Mutations in a minibinder against an Agrococcus YlxR family protein

This site mixes aromatic and aliphatic side chains with charges of both signs, spread over strands, loops and helices. A binder must cover the nonpolar surface while leaving nearby polar groups with partners or access to water. The target is a YlxR family protein from Agrococcus, possibly a single domain of it, and the binder has 92 residues. All structures and outcomes here are computed, and no affinity has been measured.

Target sequence: MRTCLGCRKREAPSELLRLVARAGFATADQRRRLPGRGAWVHPTAECLAKAEPRLRRALKSDALDTSHLREYAELDSTESQNEGMKHTMDN

Starting binder sequence: QHPFIVFEGKNPSDEEIEVDQFGYHFKARVRIVKKRAFLIATYKSGKVREFLLEFVGSPKKLAGREWVRAKAFLKKKPIIEVAMPYEWLLLQ

A model of the two together, with the target as the first chain:
């Protein structure tokens, strides 16, 4: 179980996005192979926005760029345009 | 949702990153020709696609390096954003 940094609810790790600091950027670590402290957040606009001001402390990174996090939210994701690979070959 | 990948190597030719985020799965590297940057995506099928990277914002200093950000688009939708060292553009 992991706690979402945004809403503070406990979840199975599979329900959350792991974020780590890479070269000062907050980046997604879906394979959970990247070293370092992680923060766990629901991939929703609400939880990412709530998590954003907490990430520097959570990841122990004073200089952290979080400007791209809104792109991690689940929006109209069914329209992925990574043709061929997303539709048939990803599975 | 689309992946955000940070390329940290000295040269574009030295780094290929497996992208496995938000349903996108391919190996990514950057190729730079003069002042243009291209994302080279190699899919599981072996298909290779090249996308022009469109730089976004201004260069930014972070963690002791200067970074540029760029997005690749397909049918006007962003499919990936990358950060790469600014010096990669100066190696031409």
């Amino acid at each position: 179980m992991r706690t979402c940094l945004g809403c503070r609810k406990r979840e199975a790790p599979s329900e959350l996005l792991r974020l780590v600091a890479r070269a000062g950027f907050a980046t997604a670590d879906q394979r959970r192979r990247l070293p370092g402290r992680g923060a766990w957040v629901h991939p929703t606009a609400e939880c990412l926005a709530k998590a954003e001001p907490r990430l520097r402390r959570a990841l122990k990174s004073d200089a952290l760029d979080t400007s791209h996090l809104r792109e991690y939210a689940e929006l109209d994701s069914t329209e992925s345009q990574n043709e061929g690979m997303k539709h048939t070959m990803d599975n | 949702q689309h992946p955000f990948i940070v390329f940290e190597g000295k040269n574009p030719s030295d780094e290929e990153i497996e992208v496995d985020q938000f349903g996108y799965h391919f190996k990514a590297r950057v190729r730079i020709v003069k002042k243009r940057a291209f994302l080279i995506a190699t899919y599981k099928s072996g298909k290779v696609r090249e996308f022009l990277l469109e730089f976004v914002g201004s260069p930014k200093k972070l963690a002791g390096r200067e970074w540029v950000r760029a997005k690749a688009f397909l049918k006007k939708k962003p499919i990936i954003e990358v950060a790469m060292p600014y010096e990669w553009l100066l190696l031409q």

Each trial mutates the working design, the best binder so far, and is compared with it. Mutations always refer to the binder.

Trial 1. W67F shrinks a strand tryptophan that rests against target A23 and F25. The mutation is predicted to weaken binding and is dropped. No reliable binding pose emerges, so it is only an inference that the smaller ring covers this patch less well.

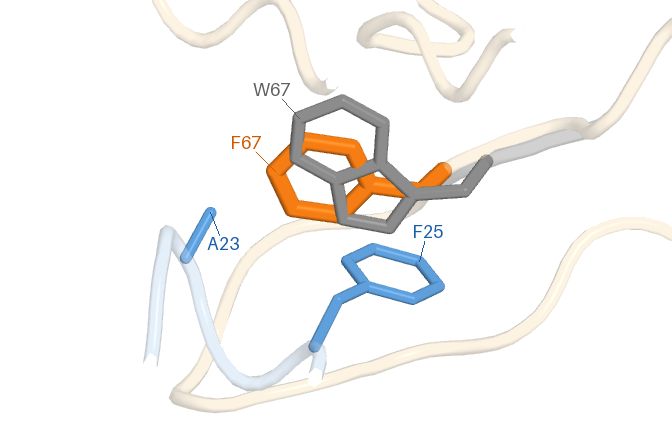
W67F near target A23 and F25, with the old side chain in gray, the new one in orange and target residues in blue. Only one of the repeated predictions is pictured each time, with dashes for its possible hydrogen bonds; only those that persist from model to model count as bonds in the text.

Trial 2. W67Y places tyrosine at the same position, over target A23 and F25. Predicted binding is essentially unchanged, and W67 stays. The phenol ring keeps both contacts, suggesting that the indole is replaceable. Elsewhere, binder F22 reaches target Q30, while binder K71 loses its salt bridge to target E71.

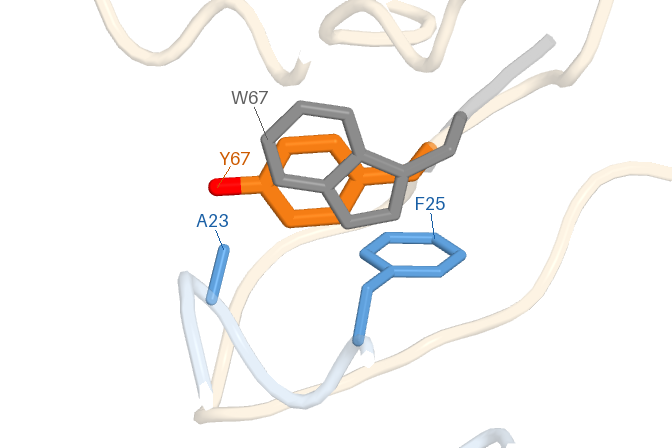
W67Y with target A23 and F25.

Trial 3. F4I replaces a ring in the first strand that lies against target F25 and H68. Binding is predicted to weaken sharply, so F4 is retained. The complex cannot be modelled with confidence. A branched aliphatic group is probably a poor substitute for a flat ring meeting two other rings.

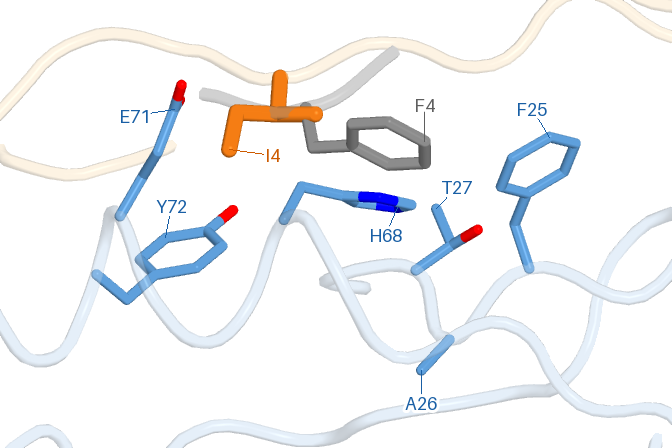
F4I with target F25, H68 and neighboring residues.

Trial 4. Y24N/W67V shortens two aromatic residues: Y24 only grazes target K86 and D90, and W67 covers target A23 and F25. The pair is predicted to weaken binding and is discarded. Lost nonpolar surface may be responsible, but with no dependable pose and two simultaneous changes, the cause is unresolved.

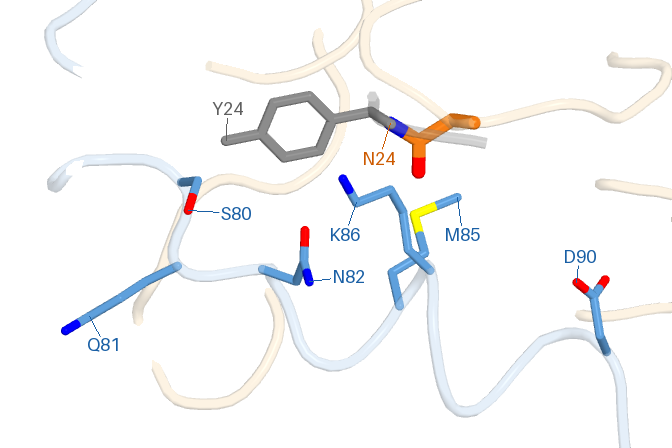
Y24N with target N82, M85, K86 and D90.

Trial 5. E81D shortens an acidic strand residue that makes marginal contact with target H68. Predicted binding holds level, and the mutation is not adopted. D81 sits near the like charge of target E71, while binder Y24 and I80 gain contact with target M85. These effects may offset each other.

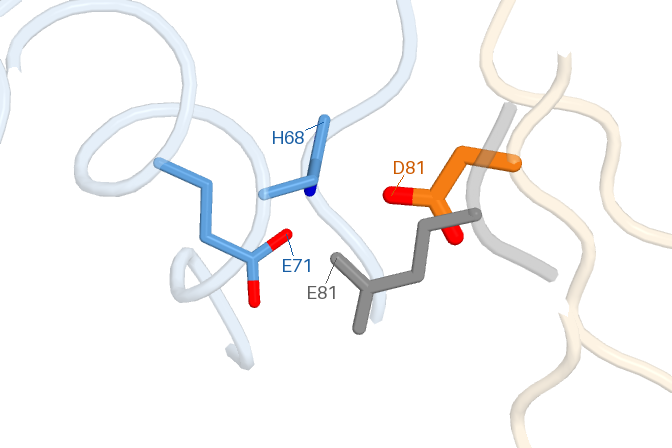
E81D with target H68 and E71.

Trial 6. L62H/R69A alters neighboring strands. L62 contacts target G24, F25 and A63, while R69 forms a salt bridge with target D65 and a hydrogen bond with target S67. Weaker binding is predicted, and both mutations are dropped. No pose is trustworthy. Alanine cannot make the arginine's polar bonds, although the histidine could equally be at fault.

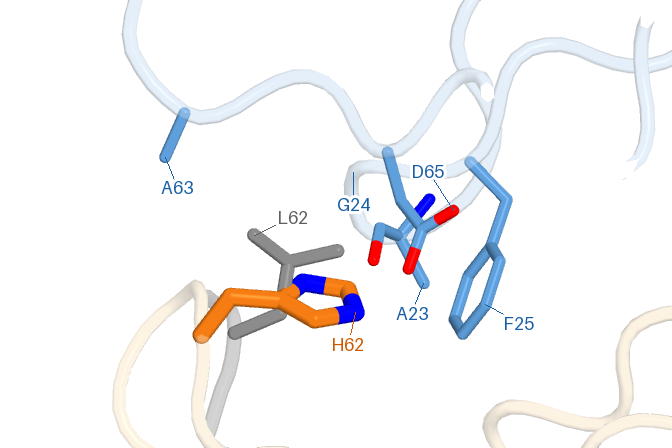
L62H with target G24, F25, A63 and D65.

Trial 7. G23H/W67L adds a side chain to a loop glycine that skims target K86 and D90, and removes the ring over target A23 and F25. This combination is predicted to weaken binding and is set aside. The pose is uncertain, leaving both a strained loop and poorer coverage of the patch as possible causes.

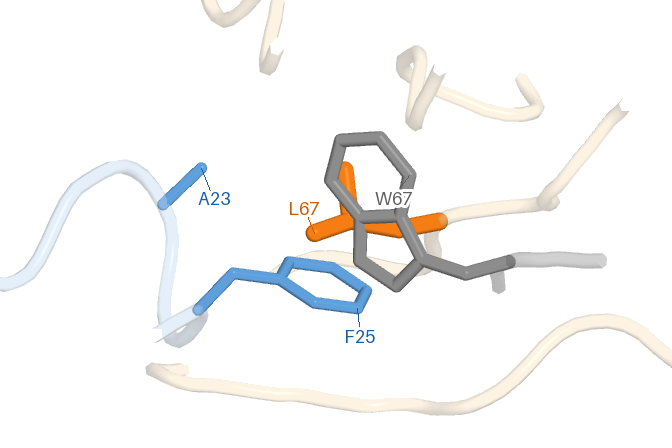
W67L with target A23 and F25.

Trial 8. Q1P/W67F changes the N-terminal glutamine, which touches target Y72, and the tryptophan on target A23 and F25. Together they are predicted to strengthen binding, and this becomes the working design. P1 packs against target T44, A45, L48 and Y72, F67 keeps the tryptophan's partners, and binder D20 and Q21 gain hydrogen bonds to target Q30. Binder R69 loses its salt bridge. Since W67F alone was unfavorable, proline's compact nonpolar ring probably contributes, although Q1P is not tested separately.

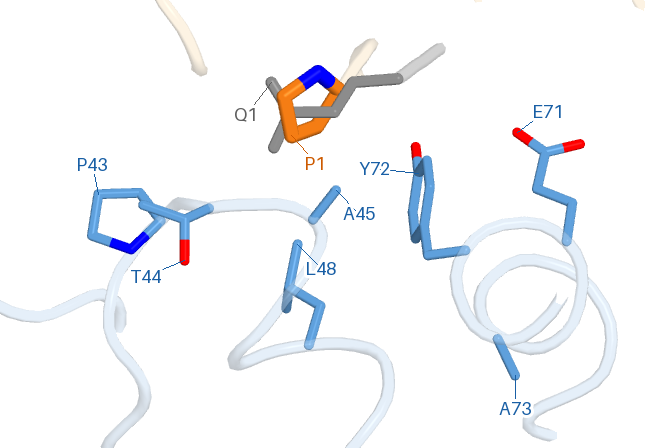
Q1P with target T44, A45, L48 and Y72.

Trial 9. Q21H replaces a strand glutamine that contacts target A28 and Q30 and hydrogen bonds to the latter. The prediction is a large weakening of binding, so Q21 remains. No credible pose is found. The rigid imidazole may not fit where the flexible amide does.

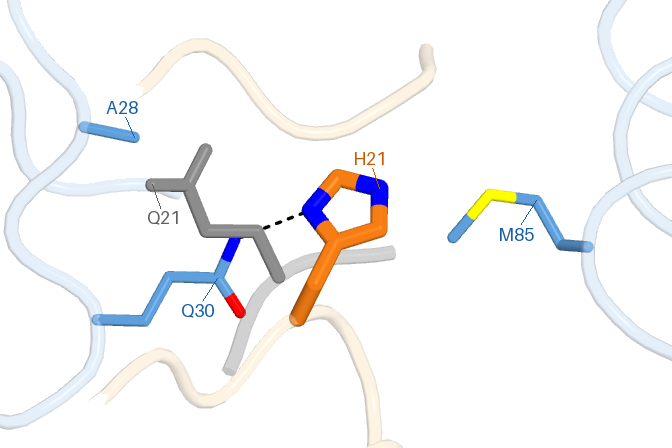
Q21H with target A28, Q30 and M85.

Trial 10. Y43V/F67M removes two rings, one just brushing target D90 and the other lying on target A23 and F25. Predicted binding is about the same, and the working design stands. In a shifted pose, V43 meets target M89 and M67 keeps both of the phenylalanine's contacts. Binder E15 gains a salt bridge to target R22 as binder Q21 loses its hydrogen bond. Position 67 apparently need not be aromatic in this setting.

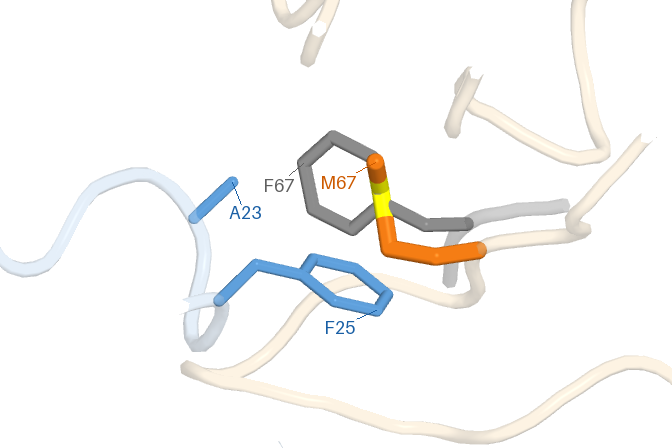
F67M with target A23 and F25.

Trial 11. L62S puts a small polar residue in place of a strand leucine that now contacts target G24, F25 and D65. It is predicted to strengthen binding greatly and is carried forward. S62 hydrogen bonds to the backbone of target A23 and still touches target F25. The pose shifts, bringing binder H2 onto target Y72 and binder Y24 onto target K86, while binder Q21 gives up its hydrogen bond. Less bulk and a hydroxyl group probably let the binder settle better against this target loop.

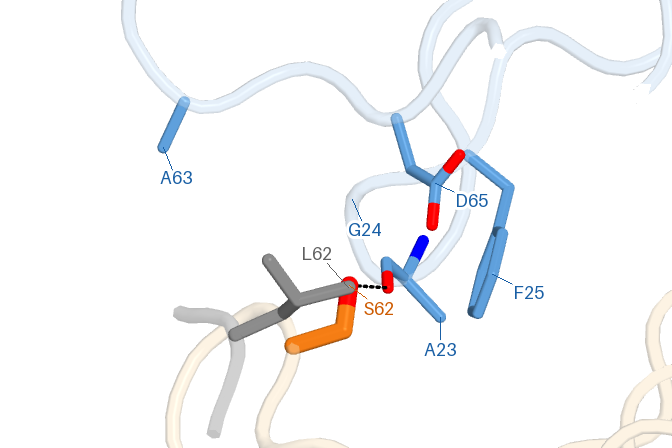
L62S with target A23, G24 and F25.

Trial 12. E8F replaces a loop glutamate that touches target R22 and A23 and forms a salt bridge with the arginine. This is predicted to weaken binding, and E8 is kept. The ring reaches both residues but cannot pair with the positive charge, which likely explains the decline.

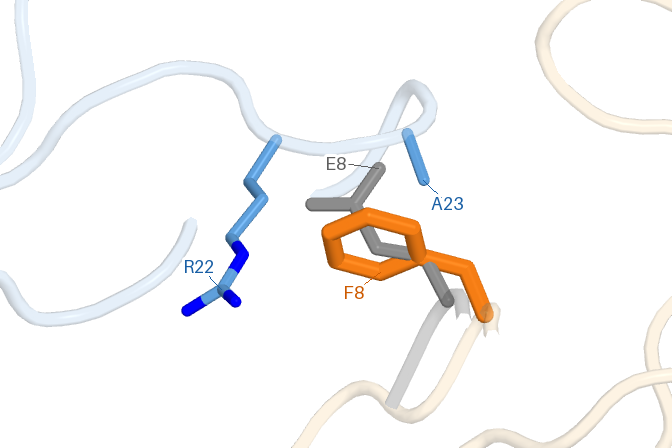
E8F with target R22 and A23.

Trial 13. S62F/A83I enlarges two strand residues that touch target F25, one of which, S62, also bonds to the backbone of target A23. Predicted binding weakens severely, and the pair is rejected. F62 lies on target A23 and G24 without the hydrogen bond. I83 still meets target F25, but binder V6 no longer does. Crowding is plausible, though neither mutation is isolated.

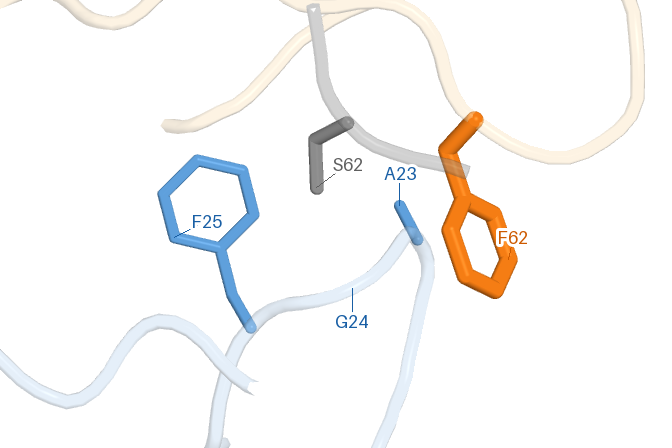
S62F with target A23, G24 and F25.

Trial 14. Y24F/L74I removes the hydroxyl from a ring resting on target M85 and K86, and rebranches a leucine that scarcely reaches target M85. Predicted binding shows no clear change, so neither is adopted. F24 keeps both contacts, and I74 makes none consistently. The hydroxyl appears dispensable at this stage.

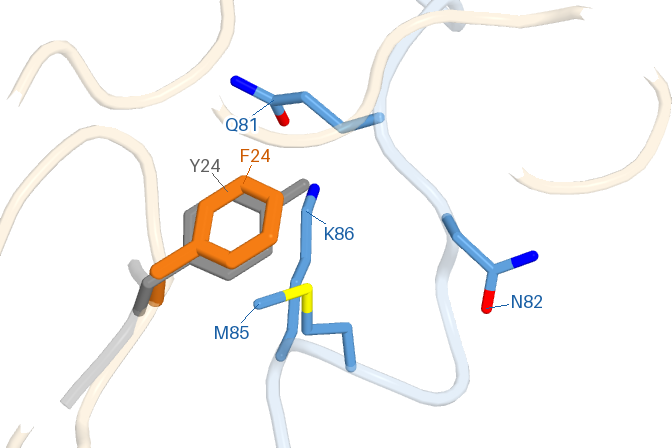
Y24F with target M85, K86 and adjacent residues.

Trial 15. I17D introduces a charge at a strand position with no persistent target contact. Binding is predicted to weaken, and I17 stays. D17 forms salt bridges with target R22 and R31, but binder P1 loses target L48 and binder Y24 loses target K86. Exposed ion pairs often add little, and aspartate suits a strand less well than isoleucine, so the costs may outweigh the new bonds.

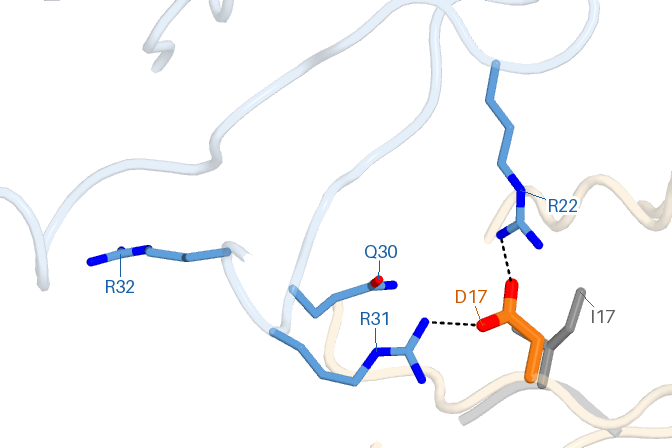
I17D with target R22, Q30, R31 and R32.

Trial 16. H2L/D20S changes a loop histidine that packs against target Y72 and hydrogen bonds to it through the backbone, together with a strand aspartate touching target Q30. A much weaker interaction is predicted, and both are dropped. L2 keeps the backbone bond but not the packing, and S20 still touches target Q30. Binder Y24, F51 and I79 all leave target M85. Lost packing probably matters, but it cannot be assigned to either mutation.

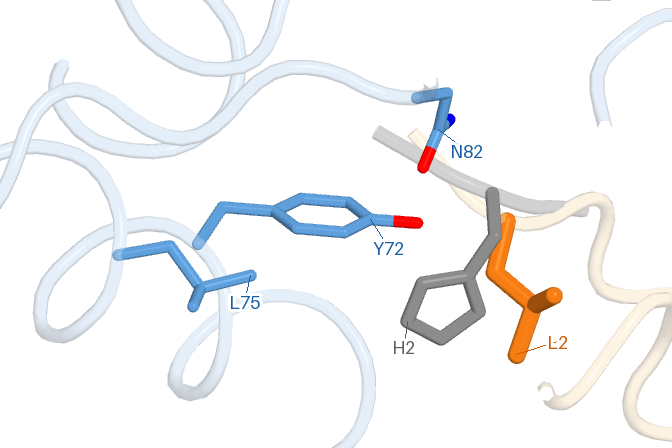
H2L with target Y72, L75 and N82.

Trial 17. H2W puts a larger ring at the position where histidine packs against and bonds to target Y72. The mutation is predicted to strengthen binding and joins the working design. W2 preserves the backbone bond and spreads across target E71, Y72 and L75. The broad indole likely buries more surface, outweighing the lost contacts of binder P1 with target A45 and binder E8 with target A23.

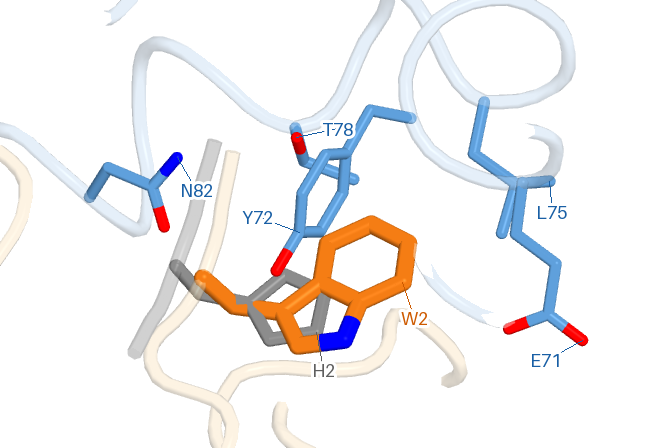
H2W with target E71, Y72 and L75.

Trial 18. P1S/S45T changes two loop residues: P1 lies against target T44 and Y72, and S45 against target N91. The pair is predicted to weaken binding and is not kept. S1 retains target Y72 and gains hydrogen bonds to target D76 but leaves target T44, while T45 only grazes target D90. Exposed hydrogen bonds may not repay the packing lost at either position.

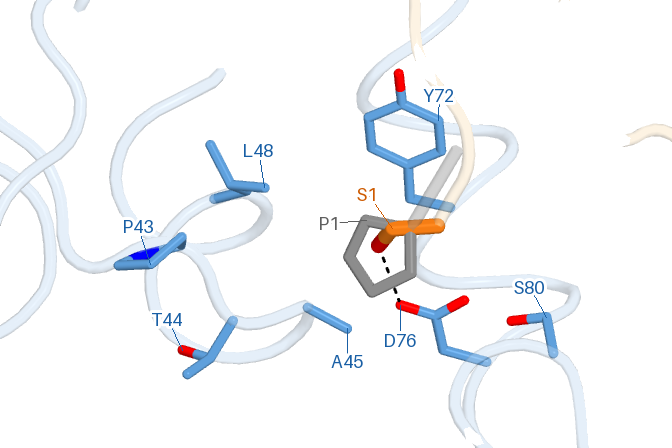
P1S with target T44, Y72 and D76.

The best design overall is Q1P/H2W/L62S/W67F, from trial 17. Its interface is modelled with confidence, and it is predicted to bind far more strongly than the starting design.

Final binder sequence: PWPFIVFEGKNPSDEEIEVDQFGYHFKARVRIVKKRAFLIATYKSGKVREFLLEFVGSPKKSAGREFVRAKAFLKKKPIIEVAMPYEWLLLQ

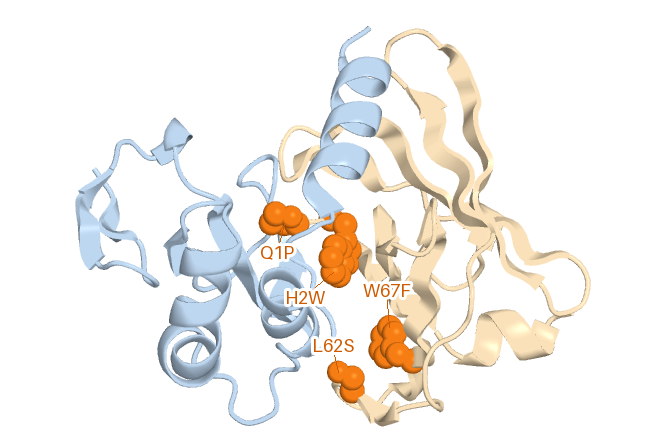
The final complex, with the target in pale blue, the binder in pale orange and side chains that differ from the start as orange spheres.

The predictions favor a binder that covers two aromatic patches. Around target F25, they favor a ring at binder position 4, a small hydrogen-bonding serine at 62 and a sizeable, largely nonpolar residue at 67, whose best identity depends on the rest of the design. Binder V6 and A83 complete this cluster. Around target Y72, they favor tryptophan at binder position 2 and, less certainly, proline at 1, with binder F22 packing alongside.

On the polar margin, the predictions support keeping binder E8 against target R22 and binder Q21 against target Q30. Binder R69 pairs with target D65 in the final model, though its contribution is never isolated. The predictions disfavor replacing the ring at 4 with isoleucine, trading the charge at 8 for a ring, placing histidine at 21 and adding bulk at 62 and 83 together. Additional salt bridges or hydrogen bonds are not expected to help reliably when packing is lost along with them.